Sequence variants of a nanobody against a tail assembly protein

The target is a tail assembly protein: MTTNSPVVVTMKDIRACKMCSGGTRDFFRRHNMDWSKFLAEGLPEEQFIATGDAMAMQVVNKARERHGR

The starting nanobody, numbered sequentially along its chain: QVQLVESGGGLVQAGGSLRLSCAASGFTDPIYAMAWYRQAPGKEREWVAAIVIRYGTTRYADSVKGRFTISRDNAKNTVYLQMNSLKPEDTAVYYCNVNTRVSRYDYESYWGQGTQVTVSA

The two are predicted to dock like this:
Amino acid sequence: MTTNSPVVVTMKDIRACKMCSGGTRDFFRRHNMDWSKFLAEGLPEEQFIATGDAMAMQVVNKARERHGR
Amino acid sequence: QVQLVESGGGLVQAGGSLRLSCAASGFTDPIYAMAWYRQAPGKEREWVAAIVIRYGTTRYADSVKGRFTISRDNAKNTVYLQMNSLKPEDTAVYYCNVNTRVSRYDYESYWGQGTQVTVSA
């Protein structure tokens, strides 16, 4: 395991932030993020980071906590 | 003093190229992402491209994928948007966006004043 391996964000992390999933789907579309792939296997954290959105960063924070980071 | 200086806009014929630059200076907090947005007259501002500083990861809107390339110069804290195969629908004011992390839970978003890109048929 490398110290710089990207964390995979899943729906668990969105739910941990108590975000509305309906608005999340539109957000994914606006940033060209694959919703179906996200539901099936998650997406790497850098896709969320690339949005620059403060709430997306909170989701990344939750995913990092879940992975012990 | 935070400054975002955009340059490189102008008038170009369809099929031509332009290279936009955004020089970021005066930031005391870590920059984690830089992006380009654009706004055409009478339309909402739309996301165009972004680069994640830590990973170097780039992402693009479908309308520009394959034609535009975002890149950065780490030494100068400058991000670029290389725009090739320009179309009249690319005409817009292009804005640089810089996102910083003040603390674990505190984030700031900064915007440039914009540079006009006009693509003639």

All structures and outcomes here are computed rather than measured, with each swap's effect inferred from a predicted complex.

The first variant carries Y55F in CDR2. Binder Y55 lies against target P6, E45 and E46 and hydrogen bonds to E45. Predicted binding is greatly reduced. The nanobody cannot be placed reliably, which suggests that the tyrosine hydroxyl matters in this starting arrangement.

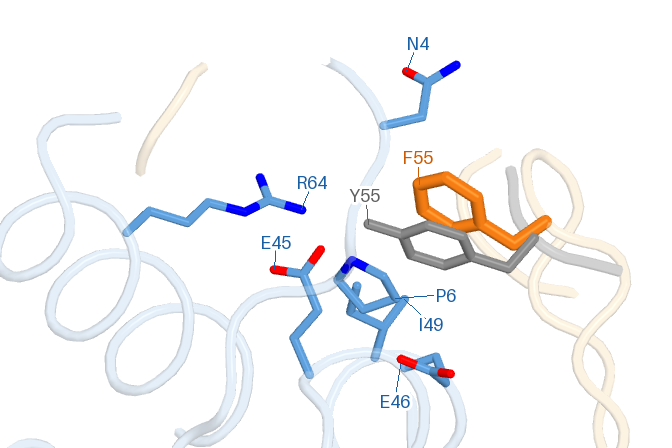
Y55F overlaid on the earlier pose near target P6, E45 and E46, with the old side chain gray, the new one orange and target residues blue. Only one of the repeated predictions is pictured each time, with dashes for its possible hydrogen bonds; the text goes by what most predictions agree on, which may be fewer bonds.

Y32N replaces a CDR1 tyrosine that rests on target I49 and M57 and bonds to the G52 backbone. Predicted affinity rises, and this becomes the running best. N32 only grazes I49 and M57, but binder A33 now meets target I49 and binder W47 bonds to the target A50 backbone. Although binder R59, R101 and R104 lose hydrogen bonds, the smaller residue may let the surfaces settle together better.

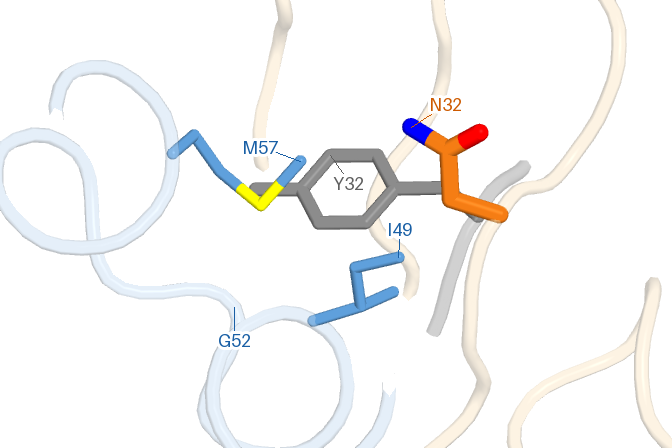
Y32N with target I49, G52 and M57.

In CDR3, Y105R changes a residue that contacts target N61 and E65. Predicted binding is improved, and the swap is carried forward. R105 keeps a backbone hydrogen bond to N61 and adds a salt bridge with E65, so charge pairing is the likely benefit.

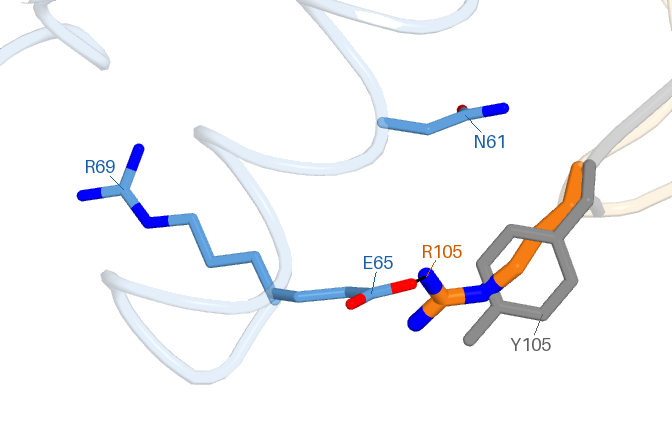
Y105R with target N61, E65 and R69.

Y55D exchanges the tyrosine lying on target E45 and E46 for aspartate. Predicted affinity falls sharply. D55 puts a negative charge near E46, and binder W47, R59 and Y107 lose contacts. Repulsion probably compounds the loss of the hydrogen bond to E45.

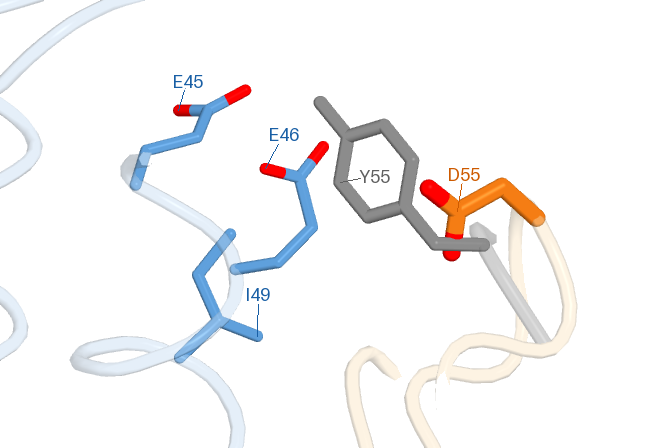
Y55D with target E45, E46 and I49.

A33W enlarges a CDR1 alanine that sits against target I49. The result is a large reduction in predicted binding. No dependable arrangement emerges, perhaps because there is no room for an indole ring.

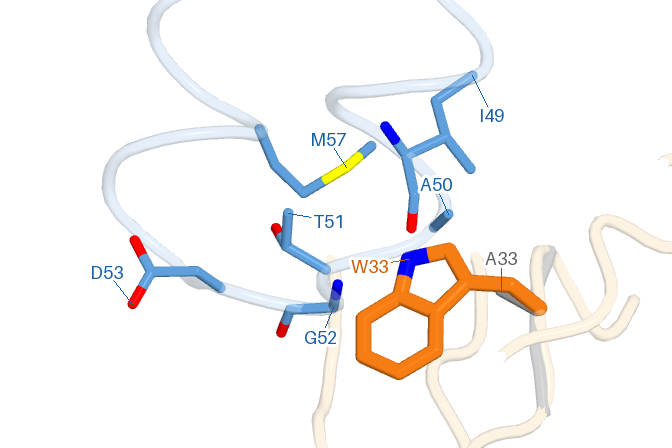
A33W overlaid on the earlier pose, with target I49, A50 and M57.

S109H alters a CDR3 serine that brushes target G52. Predicted affinity falls far below that of the running best. The binder's placement becomes uncertain, and histidine may be too bulky so near the target loop.

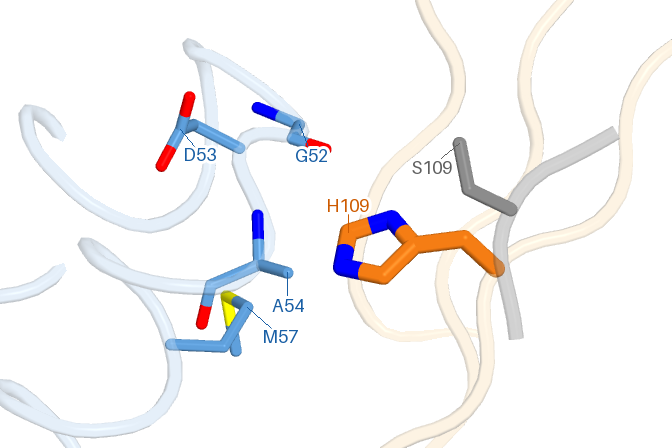
S109H with target G52, D53 and A54.

Binder A35, in light contact with target A50, is changed by A35L. Predicted binding is strongly reduced. The nanobody docks differently, with L35 against target I49, suggesting that leucine does not fit the previous orientation.

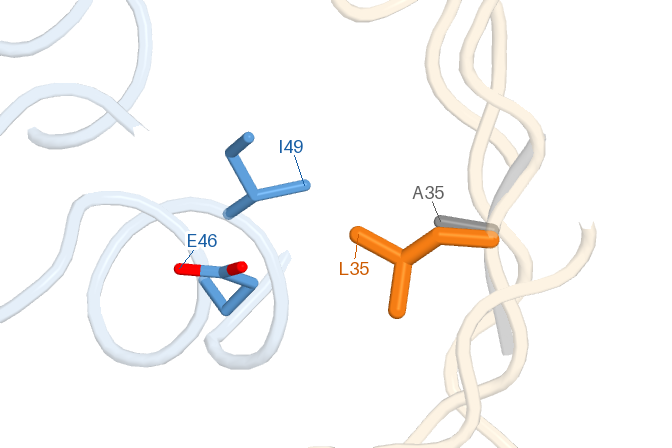
A35L with target E46 and I49, the old binder overlaid on the new pose.

R54I replaces a CDR2 arginine that forms a salt bridge with target E45 but also lies near the positive target R64. Predicted affinity falls. I54 makes no lasting contact, and binder V52, R59 and Y107 lose some packing. The salt bridge seems to outweigh any repulsion.

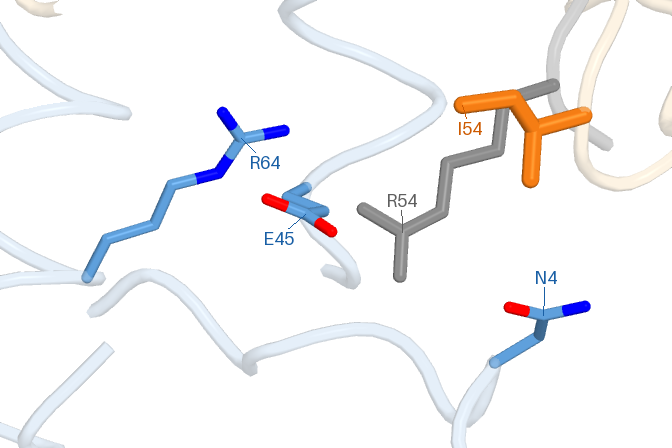
R54I with target N4, E45 and R64.

R104M changes a CDR3 arginine that hydrogen bonds to the backbone of target R69. Predicted binding is much reduced, and the complex is poorly defined. Methionine cannot replace that polar contact, which may secure the loop to the end of the target chain.

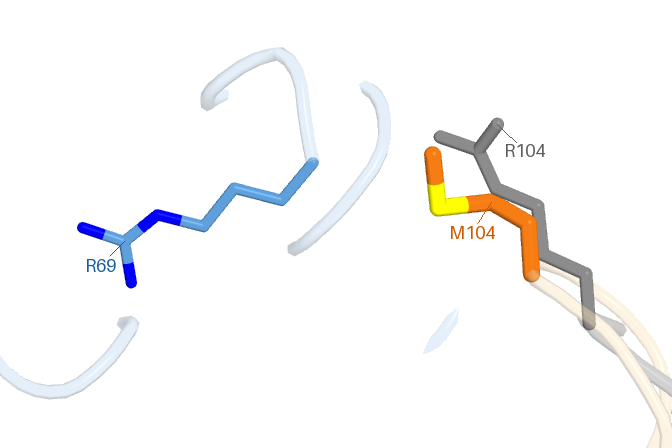
R104M with target R69.

Y107I replaces a CDR3 tyrosine that lies across target M57 and N61 and hydrogen bonds to N61. Predicted affinity falls steeply. The new contacts cannot be read reliably, but the ring and its hydroxyl plausibly support this arrangement.

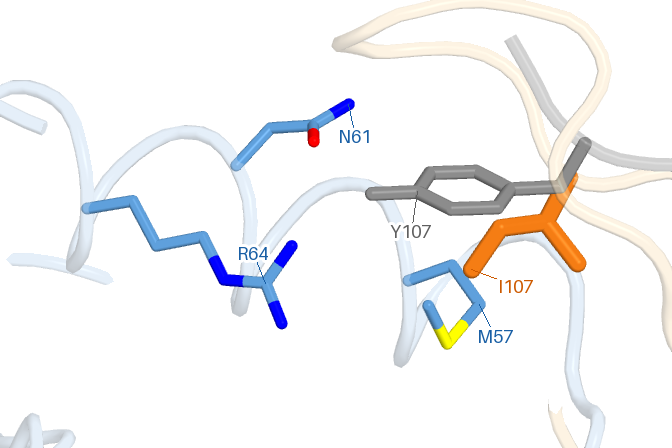
Y107I overlaid on the earlier pose, with target M57, N61 and R64.

Y107W places a larger ring at the same site beside target M57 and N61. Predicted binding is reduced, though less than with isoleucine. W107 retains M57 but loses N61, so aromatic packing appears to replace only part of the tyrosine's role here.

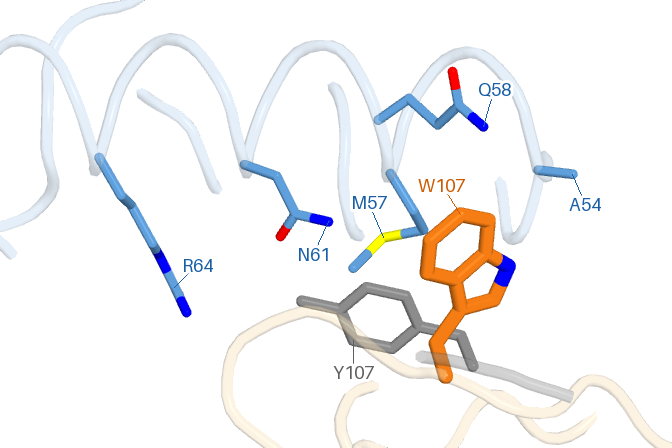
Y107W with target M57, Q58 and N61.

N99F swaps a CDR3 asparagine that skims target G52 and M57. A large fall in predicted affinity follows. The model finds no convincing placement, possibly because the ring crowds the target.

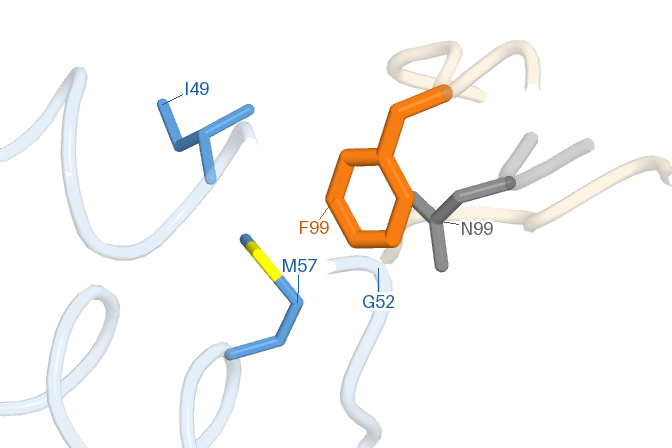
N99F with target I49, G52 and M57.

R101E, R104P and Y107D are made together. Binder R101 lies near target R64, binder R104 bonds to the target R69 backbone, and binder Y107 contacts target M57 and N61. Predicted binding is greatly reduced, with no trustworthy structure. Lost hydrogen bonds or a proline-constrained loop could contribute, but the effects cannot be separated.

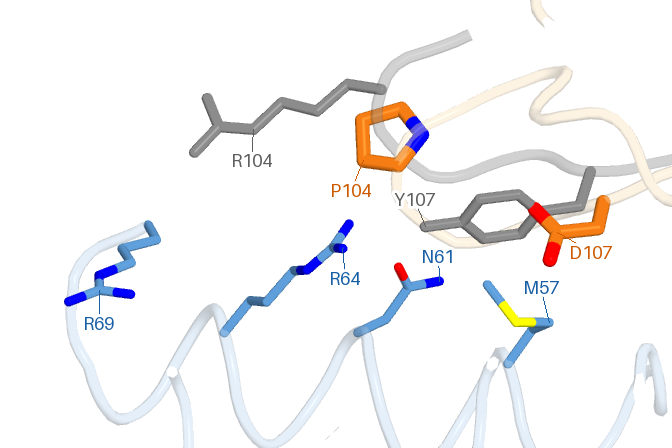
Y107D and R104P overlaid on the earlier pose, with target M57, N61, R64 and R69.

Another variant combines N32V, Y55D and D106S. Binder N32 grazes target I49 and M57, binder Y55 contacts target E45 and E46, and binder D106 has no stable target partner. Predicted affinity rises, and all three swaps enter the running best. V32 nestles against target E46 and I49, D55 makes no lasting contact, and S106 brushes target N61. Binder A33 shifts from target I49 to A50, while framework Y37 and W47 gain contacts with target H31 and N32, respectively. This rearrangement may explain why Y55D, unfavorable alone, is now tolerated, although no single swap can be credited.

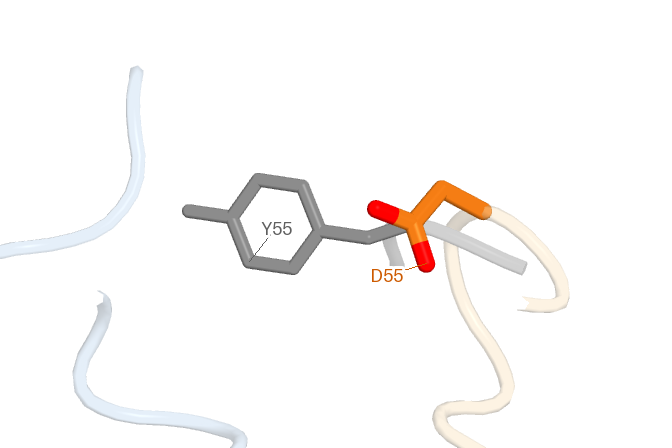
Y55D, with the old binder overlaid on the new pose and no target residue near enough to draw.

V32A, R105S and S109D come next. Binder V32 contacts target E46 and I49, binder R105 engages target N61, E65 and R69, and binder S109 skims target G52 and M57. Predicted binding is sharply reduced. The docking is uncertain, and shortened side chains, added negative charge or both may be responsible.

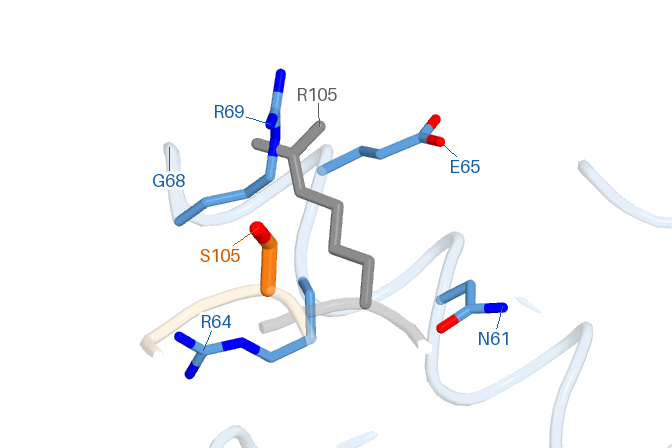
R105S with target N61, E65 and R69.

R59S, N97S and R105L are also combined. Binder R59 bonds to the backbones of target H31 and Q47, binder N97 lightly meets target A50 to G52, and binder R105 reaches target N61, E65 and R69. Predicted affinity falls substantially. S59 only grazes H31, S97 has no stable partner, L105 leans on target N61 and R64, and binder Y37 loses its bond to H31. New packing elsewhere apparently cannot offset the lost hydrogen bonds.

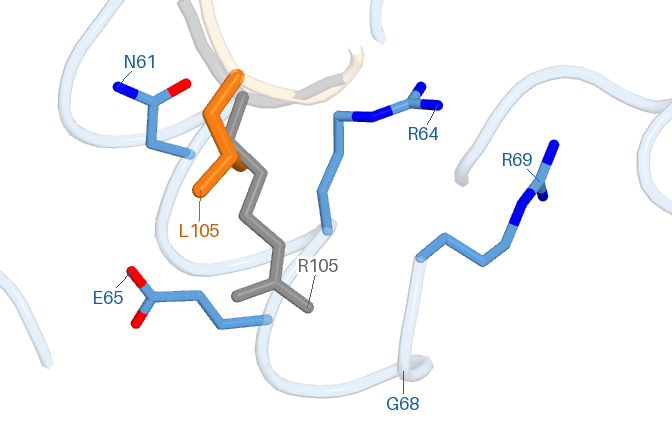
R105L with target N61, R64 and E65.

Y107V replaces a tyrosine that now rests on target I49, M57 and V60. Predicted binding is essentially unchanged, and the running best keeps Y107. V107 holds I49 and M57, while binder R101 gains packing against target R64 and binder R59 loses it against target Q47. The tyrosine's role has become mainly hydrophobic, with no bond to target N61, which may explain why valine is tolerated where isoleucine earlier is not.

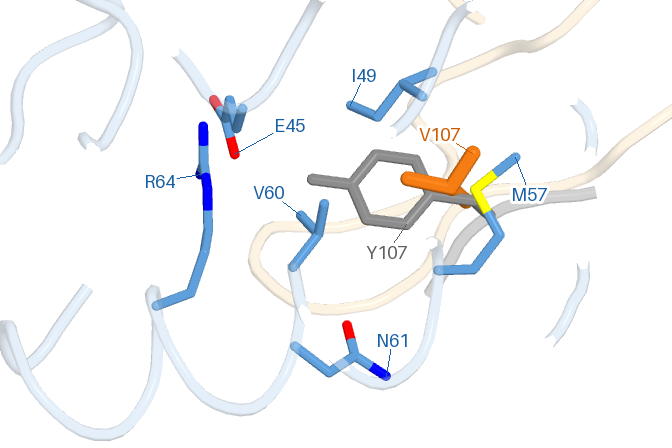
Y107V with target I49, M57 and V60.

The overall best design carries Y32V, Y55D, Y105R and D106S, and its predicted binding is greatly improved over the start: QVQLVESGGGLVQAGGSLRLSCAASGFTDPIVAMAWYRQAPGKEREWVAAIVIRDGTTRYADSVKGRFTISRDNAKNTVYLQMNSLKPEDTAVYYCNVNTRVSRRSYESYWGQGTQVTVSA

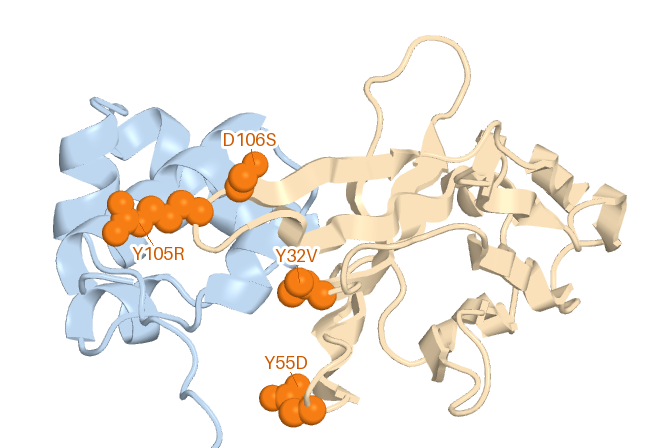
The final complex, with the target pale blue, the binder pale orange and side chains that differ from the start as orange spheres.

The predictions favor a binder that covers the target's hydrophobic I49, A50, M57 and V60 without crowding them. Binder V32, A33, N99 and Y107 do this, and valine also serves at 107 in the final arrangement. Larger side chains at binder positions 33, 35, 99 and 109 are disfavored, at least in the earlier arrangement where they are tested.

Around this patch, the predictions favor polar partners. Binder Y37, R59 and D62 hydrogen bond to target H31 or N32, with binder W47 lying alongside. Binder R54 and R101 pair with the acidic target E46 and E45, and binder R104 and R105 hold the target's end from N61 to R69. Variants that remove these arginines, alone or with other swaps, all have lower predicted affinity. Binder position 55 favors tyrosine while it faces target E45 and E46, and an acid there is best avoided unless it sits clear of those glutamates.